A methionine set among arginines on a β-strand was the most distinctive residue of the site, a flexible, greasy side chain in charged surroundings. It belonged to the target, the bacterial large ribosomal subunit protein bL28.

Target sequence: MSRKCAVTGKGVQTGNNVSHANNKSRRRWLPNLQETSLLSDTLGRMVRLRLSTNGIRTIEHKGGLDAALLDIPDARLNQDARRVKKQIQKAIEAKKATA

The starting binder was an antibody Fv: VH: QVQLQESGPGLVKPSETLSVTCTVSGGSITFFRALWGWIRQPPGKGLEWIGSILSRSNTFYNPSLKSRVTISVDTSKNQFSLKLSSVTAADTAVYYCARFDLIDDSDDRDDDIFVIKHWGQGTLVTVSS VL: DIQMTQSPSTLSASVGDSVTITCRASQSISNKLAWYQQKPGKAPKLLIYKASTLESGVPSRFSGSGSGTEFTLTISSLQPDDFATYYCQQGSFDSMTFGQGTKLEIK

Predicted complex (target, then binder):
Amino acid sequence: MSRKCAVTGKGVQTGNNVSHANNKSRRRWLPNLQETSLLSDTLGRMVRLRLSTNGIRTIEHKGGLDAALLDIPDARLNQDARRVKKQIQKAIEAKKATA
Amino acid sequence: QVQLQESGPGLVKPSETLSVTCTVSGGSITFFRALWGWIRQPPGKGLEWIGSILSRSNTFYNPSLKSRVTISVDTSKNQFSLKLSSVTAADTAVYYCARFDLIDDSDDRDDDIFVIKHWGQGTLVTVSS
Amino acid sequence: DIQMTQSPSTLSASVGDSVTITCRASQSISNKLAWYQQKPGKAPKLLIYKASTLESGVPSRFSGSGSGTEFTLTISSLQPDDFATYYCQQGSFDSMTFGQGTKLEIK
Repeated sequence: MSRKCAVTGKGVQTGNNVSHANNKSRRRWLPNLQETSLLSDTLGRMVRLRLSTNGIRTIEHKGGLDAALLDIPDARLNQDARRVKKQIQKAIEAKKATA
Repeated sequence: QVQLQESGPGLVKPSETLSVTCTVSGGSITFFRALWGWIRQPPGKGLEWIGSILSRSNTFYNPSLKSRVTISVDTSKNQFSLKLSSVTAADTAVYYCARFDLIDDSDDRDDDIFVIKHWGQGTLVTVSS
Repeated sequence: DIQMTQSPSTLSASVGDSVTITCRASQSISNKLAWYQQKPGKAPKLLIYKASTLESGVPSRFSGSGSGTEFTLTISSLQPDDFATYYCQQGSFDSMTFGQGTKLEIK
């Protein structure tokens, strides 16, 4: 199963060109999907997610990890990102209970 | 290139509040892979981490200073600041602002470290009557 | 809280010598250790991170080793520019600790 960007849902494995006779062009574009360490203000700690370059830019545009995960629908998040989102939501609820 | 510059009064009276501001250029203070913070060095002595701020509000302080320290951010000016209350002569030091960079450039997820590649030039703050 | 202990506090050596500075952590920090060089009147400069990885632009005569609780910085074939004070540092996002420093003096 191909791994996907945690927040865009785009996979690492965009396939090679289908032409076997001209294999020199097989690797056209590879999303830069990397394990990335990010800081969560709400959790007060580091989390690691697999992200593409577009995924990192999305997090930056949305104002950081917490805001991005809370704004993005669960259907677009991979399993790891959903776990982190749930942890963030639980931490927010815990802070309300003690207010 | 990220550059940091300390500013503030070089002389503070005992019992008052020491205040230093760091102005950041060449990068955004809201960068989410870095912490911003303060390190001090009394004359002739070693380095002491004072504290850091994550993003906008989550702060981490040296336990020995925690009761007297506040670090804050002004994103509109791309600045962060240190306040240290109830100072004594022991607080005389060079104060450095710094960006704490996350290094996660290996496949091993457990070896992440924060290091300081970007230091301000330092500003001496003297506590004297 | 993690304490970092450097030894020796002061080290005298001649140009061309090889020297070793040690740093001990009060609990395991894996390889999460950095080394800095500081010259008088200047901010410290990062030399090594992750115990053994040289920062860009640092001469190869600097090397680091260790993991867990014991770490060393070795400077082979000392140059005049290497006489300075050296600090080890451990740092997570929520806590940072420096060793007390080792002053390397010309003999």

All structures were predicted, and every effect on binding was a computed judgment of the modelled interface, never a measurement. Binder residues carry H: or L: for the heavy or light chain and are numbered sequentially along each, not by an antibody scheme; residues without a prefix are the target's.

## Mutant 1: H:D112S/H:F114Q

The CDR-H3 pair H:D112S/H:F114Q ranked worse than the starting design. It traded an acid and an aromatic ring for neutral polar groups. Neither version could be placed on the target with confidence, so no contact explained the drop.

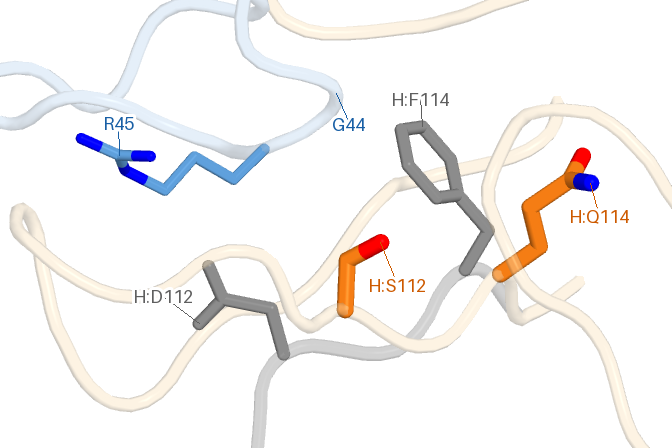
H:D112S/H:F114Q near Gly44 and Arg45, with the old binder laid onto the new pose, old side chains in gray, new ones in orange and target residues in blue. In every panel, a dashed line is a polar contact in that particular model; some don't hold up in repeat predictions, and the text doesn't count them.

## Mutant 2: H:L102Y/H:F114Y

H:L102Y/H:F114Y was also inferior to the start by the score. Both hydrophobic CDR-H3 side chains became larger and acquired a hydroxyl, which is costly to bury without a partner. The docking remained uncertain, however, so that was only a possible reason.

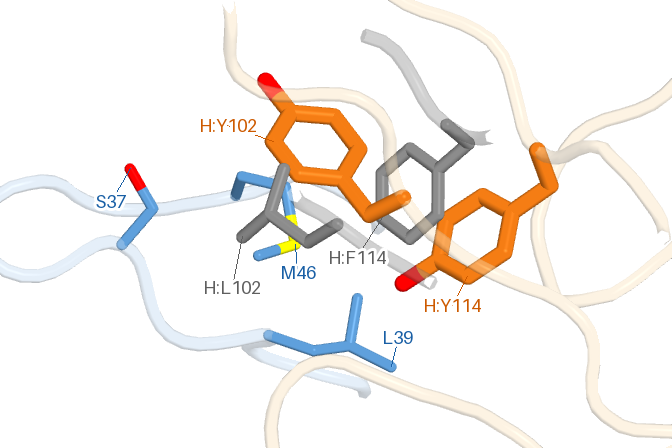
H:L102Y/H:F114Y beside Ser37, Leu39 and Met46.

## Mutant 3: H:F60W

With H:F60W in CDR-H2, the prediction was essentially unchanged. Enlarging the ring to an indole produced no dependable binding mode, and the starting sequence remained the best design so far.

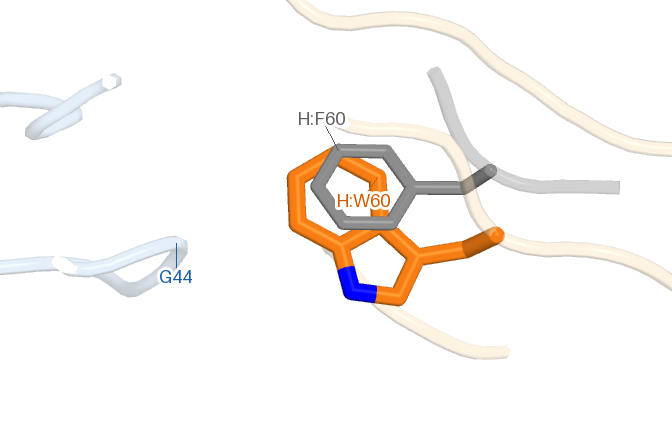
H:F60W with Gly44.

## Mutant 4: H:L54S/L:F93M

H:L54S/L:F93M came out behind the start. A CDR-H2 leucine became small and polar, while a CDR-L3 ring became a flexible thioether chain. Without a reliable complex for either design, the loss could not be traced to particular contacts.

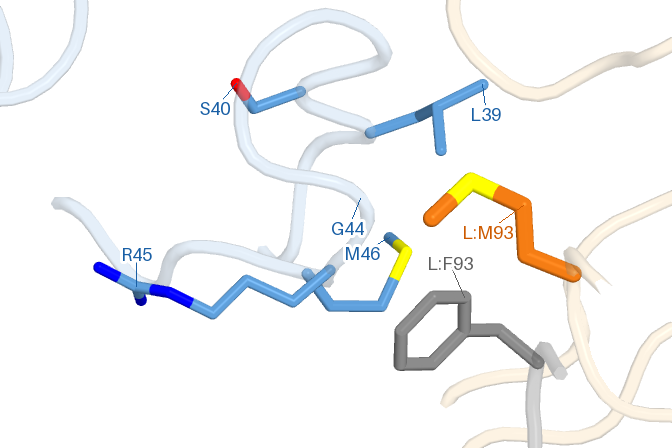
L:F93M with Leu39, Ser40, Gly44, Arg45 and Met46.

## Mutant 5: H:F32L/H:L35F

The modelled interface deteriorated with H:F32L/H:L35F, and the pair was dropped. These swaps exchanged the places of a phenylalanine and a leucine in CDR-H1, altering shape but not composition. The Fv's position was still unresolved, leaving the cause open.

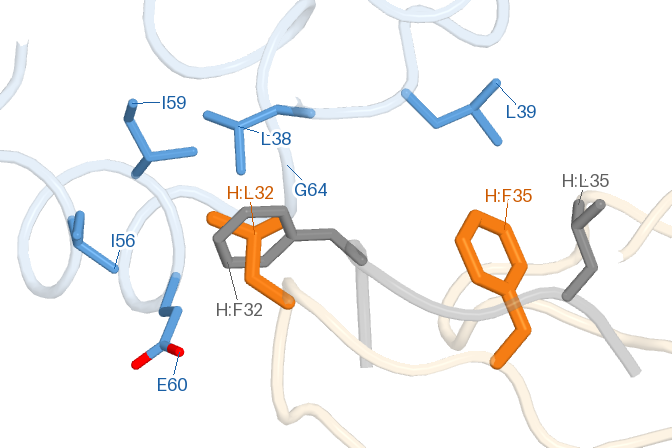
H:F32L/H:L35F among Leu38, Leu39, Ile56, Ile59, Glu60 and Gly64.

## Mutant 6: H:F32A/H:S106P

H:F32A/H:S106P ranked better than the start and became the best design so far. For the first time, the complex was defined well enough to read. In CDR-H1, H:Ala32 made a main-chain hydrogen bond to the main chain of Leu39, while in CDR-H3, H:Pro106 only grazed Gln34, Glu35 and Arg48.

Backbones must approach closely to pair, and a methyl group may have allowed an approach that the phenyl ring obstructed. The proline might also have helped by stiffening its loop. Neither swap was tested alone, and both were carried forward.

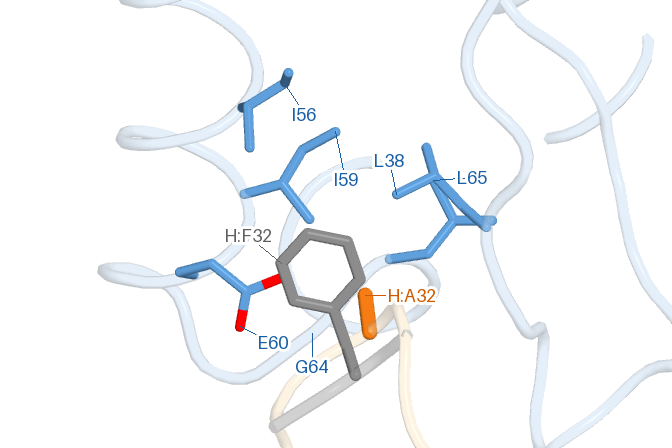
H:F32A among Leu38, Ile56, Ile59, Glu60, Gly64 and Leu65.

## Mutant 7: H:R33Y/H:N58S

H:R33Y/H:N58S was expected to be a far weaker binder than mutant 6. H:Arg33 in CDR-H1 had rested against Thr36 and Leu38 and hydrogen-bonded to the Ser37 backbone, while H:Asn58 in CDR-H2 had bonded to the Asp41 backbone. After the swaps, the docking became unreliable again. A rigid tyrosine may have been unable to follow arginine's path, and serine may have fallen short of Asp41, but the effects could not be separated.

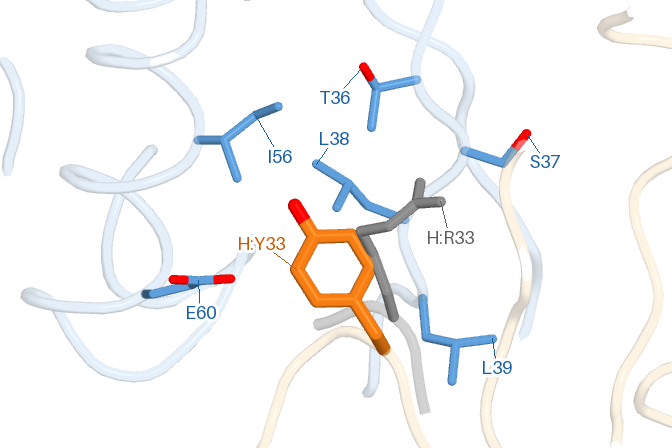
H:R33Y with Thr36, Ser37, Leu38, Leu39, Ile56 and Glu60.

## Mutant 8: H:R109P

H:R109P ranked about level with mutant 6 and was not kept. In CDR-H3, H:Arg109 had formed a salt bridge with Glu35 but also leaned on Arg48, bringing like charges together. Proline preserved the Arg48 contact while removing both attraction and repulsion, which may have cancelled out. In CDR-H2, H:Arg56 left Asp41 for a hydrogen bond to the Gly63 backbone, and the H:Asn58 backbone gained a bond to Asp41.

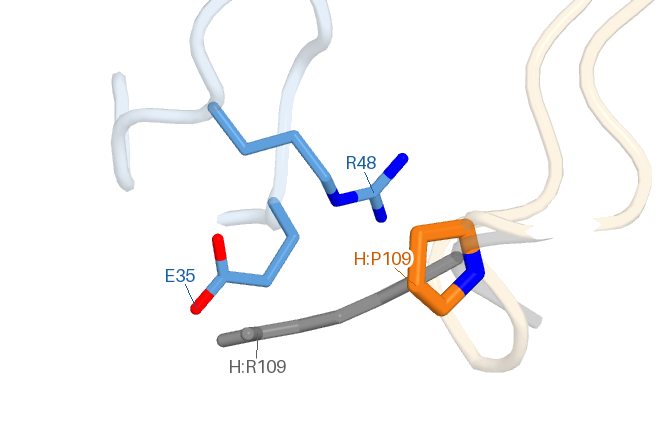
H:R109P beside Glu35 and Arg48.

## Mutant 9: H:F31S

The modelled interface improved with H:F31S, which was carried forward. The CDR-H1 phenylalanine had lain against Glu60, offering little to a carboxylate, whereas serine gave that helix residue a hydrogen bond. Next door, H:Ala32 now nestled against Gly64 and Leu65, suggesting that the smaller side chain also let the loop seat more closely. The gain came despite the loss of the salt bridge between H:Arg109 and Glu35, a further sign that this bridge was dispensable.

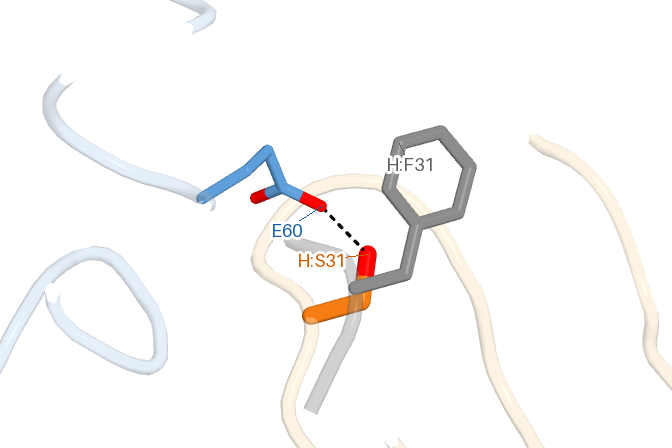
H:F31S beside Glu60.

## Mutant 10: H:S57P

H:S57P, in CDR-H2, fell far behind mutant 9 in the prediction. The serine had hydrogen-bonded to Asp41 through both its backbone and its hydroxyl; proline, with neither an amide hydrogen nor a hydroxyl, made no lasting target contact. The backbone bond from H:Arg56 to Asp41 disappeared too, and a new bond from H:Ser55 to Asp41 did not compensate. Proline probably both removed donors and distorted the turn that presented them to the acid.

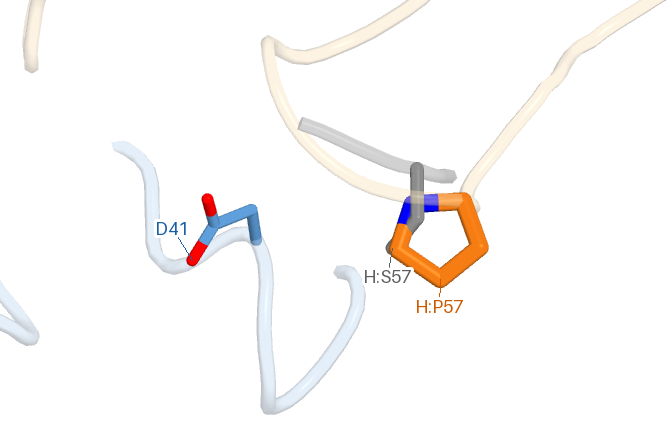
H:S57P beside Asp41.

## Mutant 11: H:D104S/L:F93L

H:D104S/L:F93L was superior to mutant 9 by the score and became the best design so far. In CDR-H3, H:Ser104 retained the aspartate's contact with Ser37 and its hydrogen bond to that backbone, and also touched Thr36. L:Leu93 stayed against Arg45 but lacked the phenylalanine's contact with Met46. Elsewhere, H:Arg33 reached Ile56 and gave up its bond to the Ser37 backbone, and H:Asp112 came away from Met46.

A compact, neutral serine may have been cheaper to bury against the strand than an acid, although the light-chain swap could also have contributed.

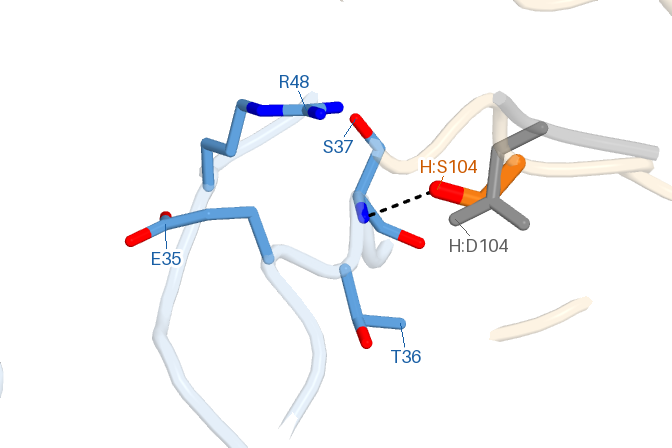
H:D104S with Glu35, Thr36, Ser37 and Arg48.

## Mutant 12: H:R33A/H:D112N

H:R33A/H:D112N ranked far worse than mutant 11. H:Arg33 had stretched across Leu38 and Ile56, whereas alanine merely brushed Leu39 and Glu60. H:Asp112 had made a hydrogen bond to Ser37 and a salt bridge with Arg48, whereas the neutral asparagine simply lay against Met46. H:Ala32 also lost Gly64, and H:Ser104 lost Thr36. Removing either the long side chain or the charge pair could have loosened the interface.

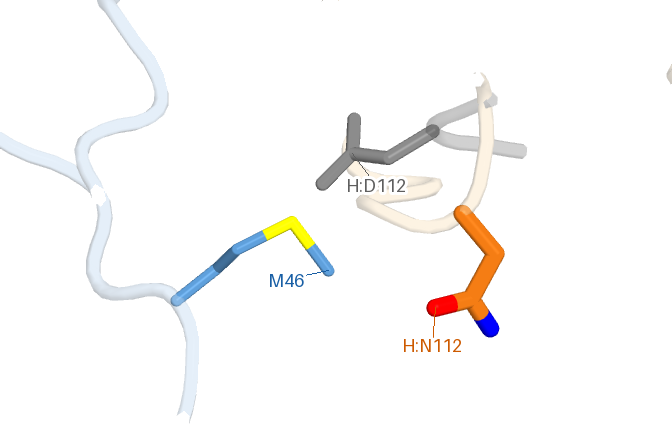
H:D112N near Met46, with the old binder laid onto the new pose.

## Mutant 13: H:R33W/H:F114Y

The modelled interface deteriorated sharply with H:R33W/H:F114Y. In the best design so far, H:Arg33 covered Leu38 and Ile56, and H:Phe114 sat on Leu39 and Met46; the mutant had no trustworthy placement. The broad indole may not have fitted where a slender arginine did, or the added hydroxyl may have been unwelcome on a nonpolar patch. Both readings agreed with earlier mutants at these positions, but neither was isolated.

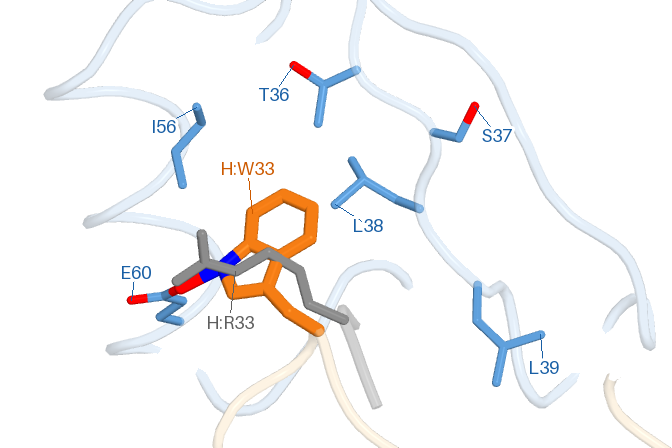
H:R33W with Thr36, Ser37, Leu38, Leu39, Ile56 and Glu60.

## Mutant 14: H:T30R/H:R56G

H:T30R/H:R56G came out roughly even with mutant 11 and was left behind. Arginine at H:30 touched Gly63 just as threonine had, while glycine at H:56 kept only a trace of the old contact with Asp41. H:Leu35 parted from Leu39, and H:Leu54 from Asp41. Unless opposing effects were hidden in the pair, neither replaced side chain mattered much.

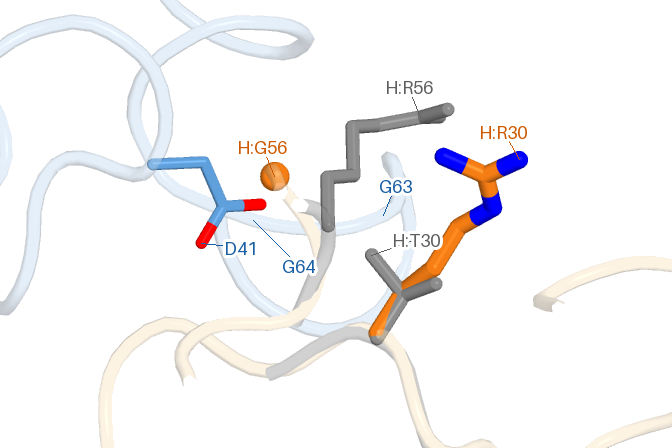
H:T30R/H:R56G with Asp41, Gly63 and Gly64.

## Mutant 15: H:N58F/H:R109P

The ranking hardly moved with H:N58F/H:R109P, so mutant 11 stayed in place. H:Asn58 had bonded to the Asp41 backbone and touched Gly44. Phenylalanine gave up that bond but spread over Asp41, Thr42, Leu43 and Gly44, and H:Ser55 also met Asp41. Broader contact plausibly paid for the lost hydrogen bond. Proline at H:109 again maintained the contact with Arg48, consistent with its neutral showing alone.

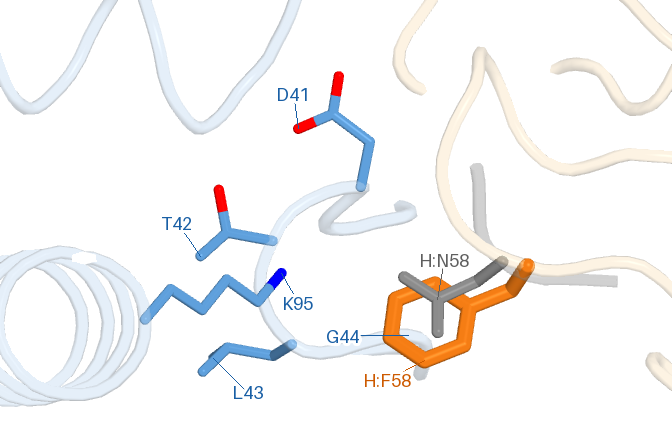
H:N58F with Asp41, Thr42, Leu43, Gly44 and Lys95.

## Mutant 16: H:L54Y/L:L93P

Much weaker binding was predicted for H:L54Y/L:L93P than for mutant 11. H:Leu54 had fitted against Leu39, Asp41 and Gly44, and L:Leu93 against Arg45. With both replaced, no convincing complex emerged. Tyrosine might have crowded the target's loop, or proline might have bent CDR-L3, but there were no new contacts to decide between them.

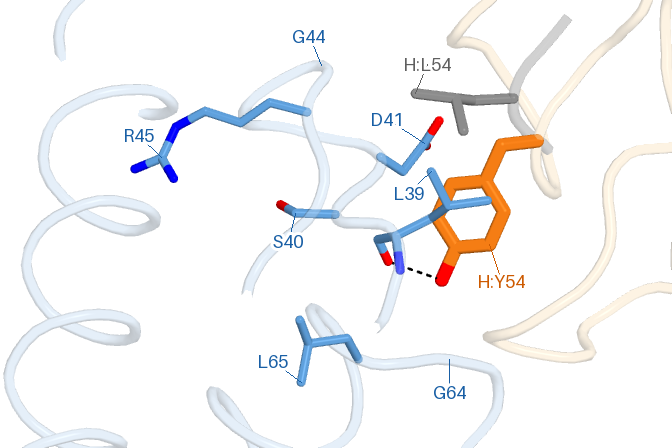
H:L54Y with Leu39, Ser40, Asp41, Gly44, Arg45, Gly64 and Leu65.

## Mutant 17: H:D112E

H:D112E was inferior to mutant 11 by the score. Glutamate preserved the hydrogen bond to Ser37 and the salt bridge with Arg48, and added close contact with Ser37 and Met46; the H:Asn58 backbone also gained a bond to Asp41. However, H:Ser104 lost its hold on Thr36 and Ser37, including its hydrogen bond. The extra methylene apparently satisfied the local chemistry at the price of displacing another part of CDR-H3.

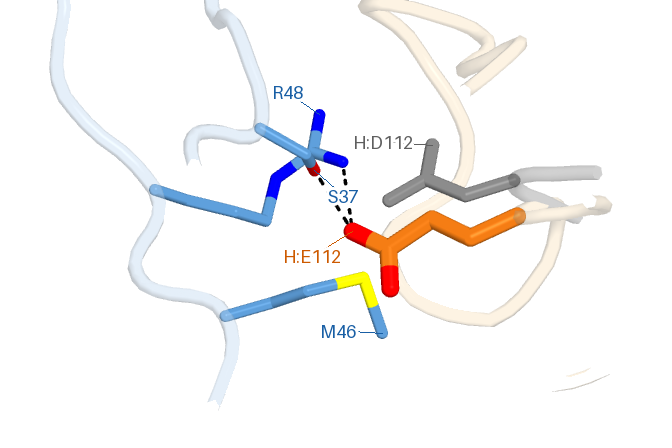
H:D112E beside Ser37, Met46 and Arg48.

## The final design and what bL28 favored

Mutant 11 was the best overall, carrying H:F31S/H:F32A/H:D104S/H:S106P/L:F93L. It ranked far better than the start, although its predicted interface was only moderately confident.

Final sequence: VH: QVQLQESGPGLVKPSETLSVTCTVSGGSITSARALWGWIRQPPGKGLEWIGSILSRSNTFYNPSLKSRVTISVDTSKNQFSLKLSSVTAADTAVYYCARFDLISDPDDRDDDIFVIKHWGQGTLVTVSS VL: DIQMTQSPSTLSASVGDSVTITCRASQSISNKLAWYQQKPGKAPKLLIYKASTLESGVPSRFSGSGSGTEFTLTISSLQPDDFATYYCQQGSLDSMTFGQGTKLEIK

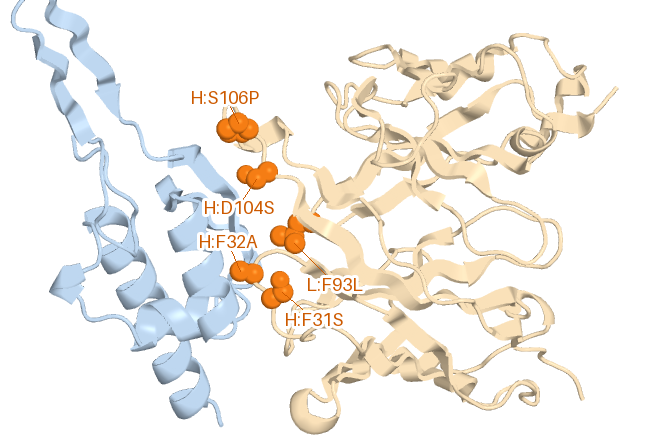
The whole final complex, with the target in pale blue, the binder in pale orange and side chains that differ from the start as orange spheres.

The predictions favored a mainly heavy-chain grip on the target's strands, their connecting loop and the neighboring helix. In CDR-H1, that meant a small hydrogen-bond donor at H:31 for Glu60, the only gain traced to a single swap. Beside it, alanine at H:32 paired with the Leu39 backbone, and a long, flexible arginine at H:33 covered Leu38 and Ile56.

In CDR-H3, the preferred design had a small polar residue at H:104 against Thr36 and Ser37, proline at H:106 by Gln34, and a short acid at H:112 for Ser37 and Arg48. Hydrophobic H:Leu35, H:Leu54, H:Leu102 and H:Phe114 covered the patch around Leu39 and Met46, with L:Leu93 alongside on Arg45. H:30, H:56, H:58 and H:109 appeared more forgiving.

The predictions argued most directly against proline at H:57, near Asp41, and against lengthening the acid at H:112. Every replacement of H:Arg33, H:Leu54 or H:Phe114 also came out behind, though always alongside a second swap. Overall, they favored small side chains where the loops approached the target closely, with the surrounding hydrophobic residues made neither bulkier nor more polar.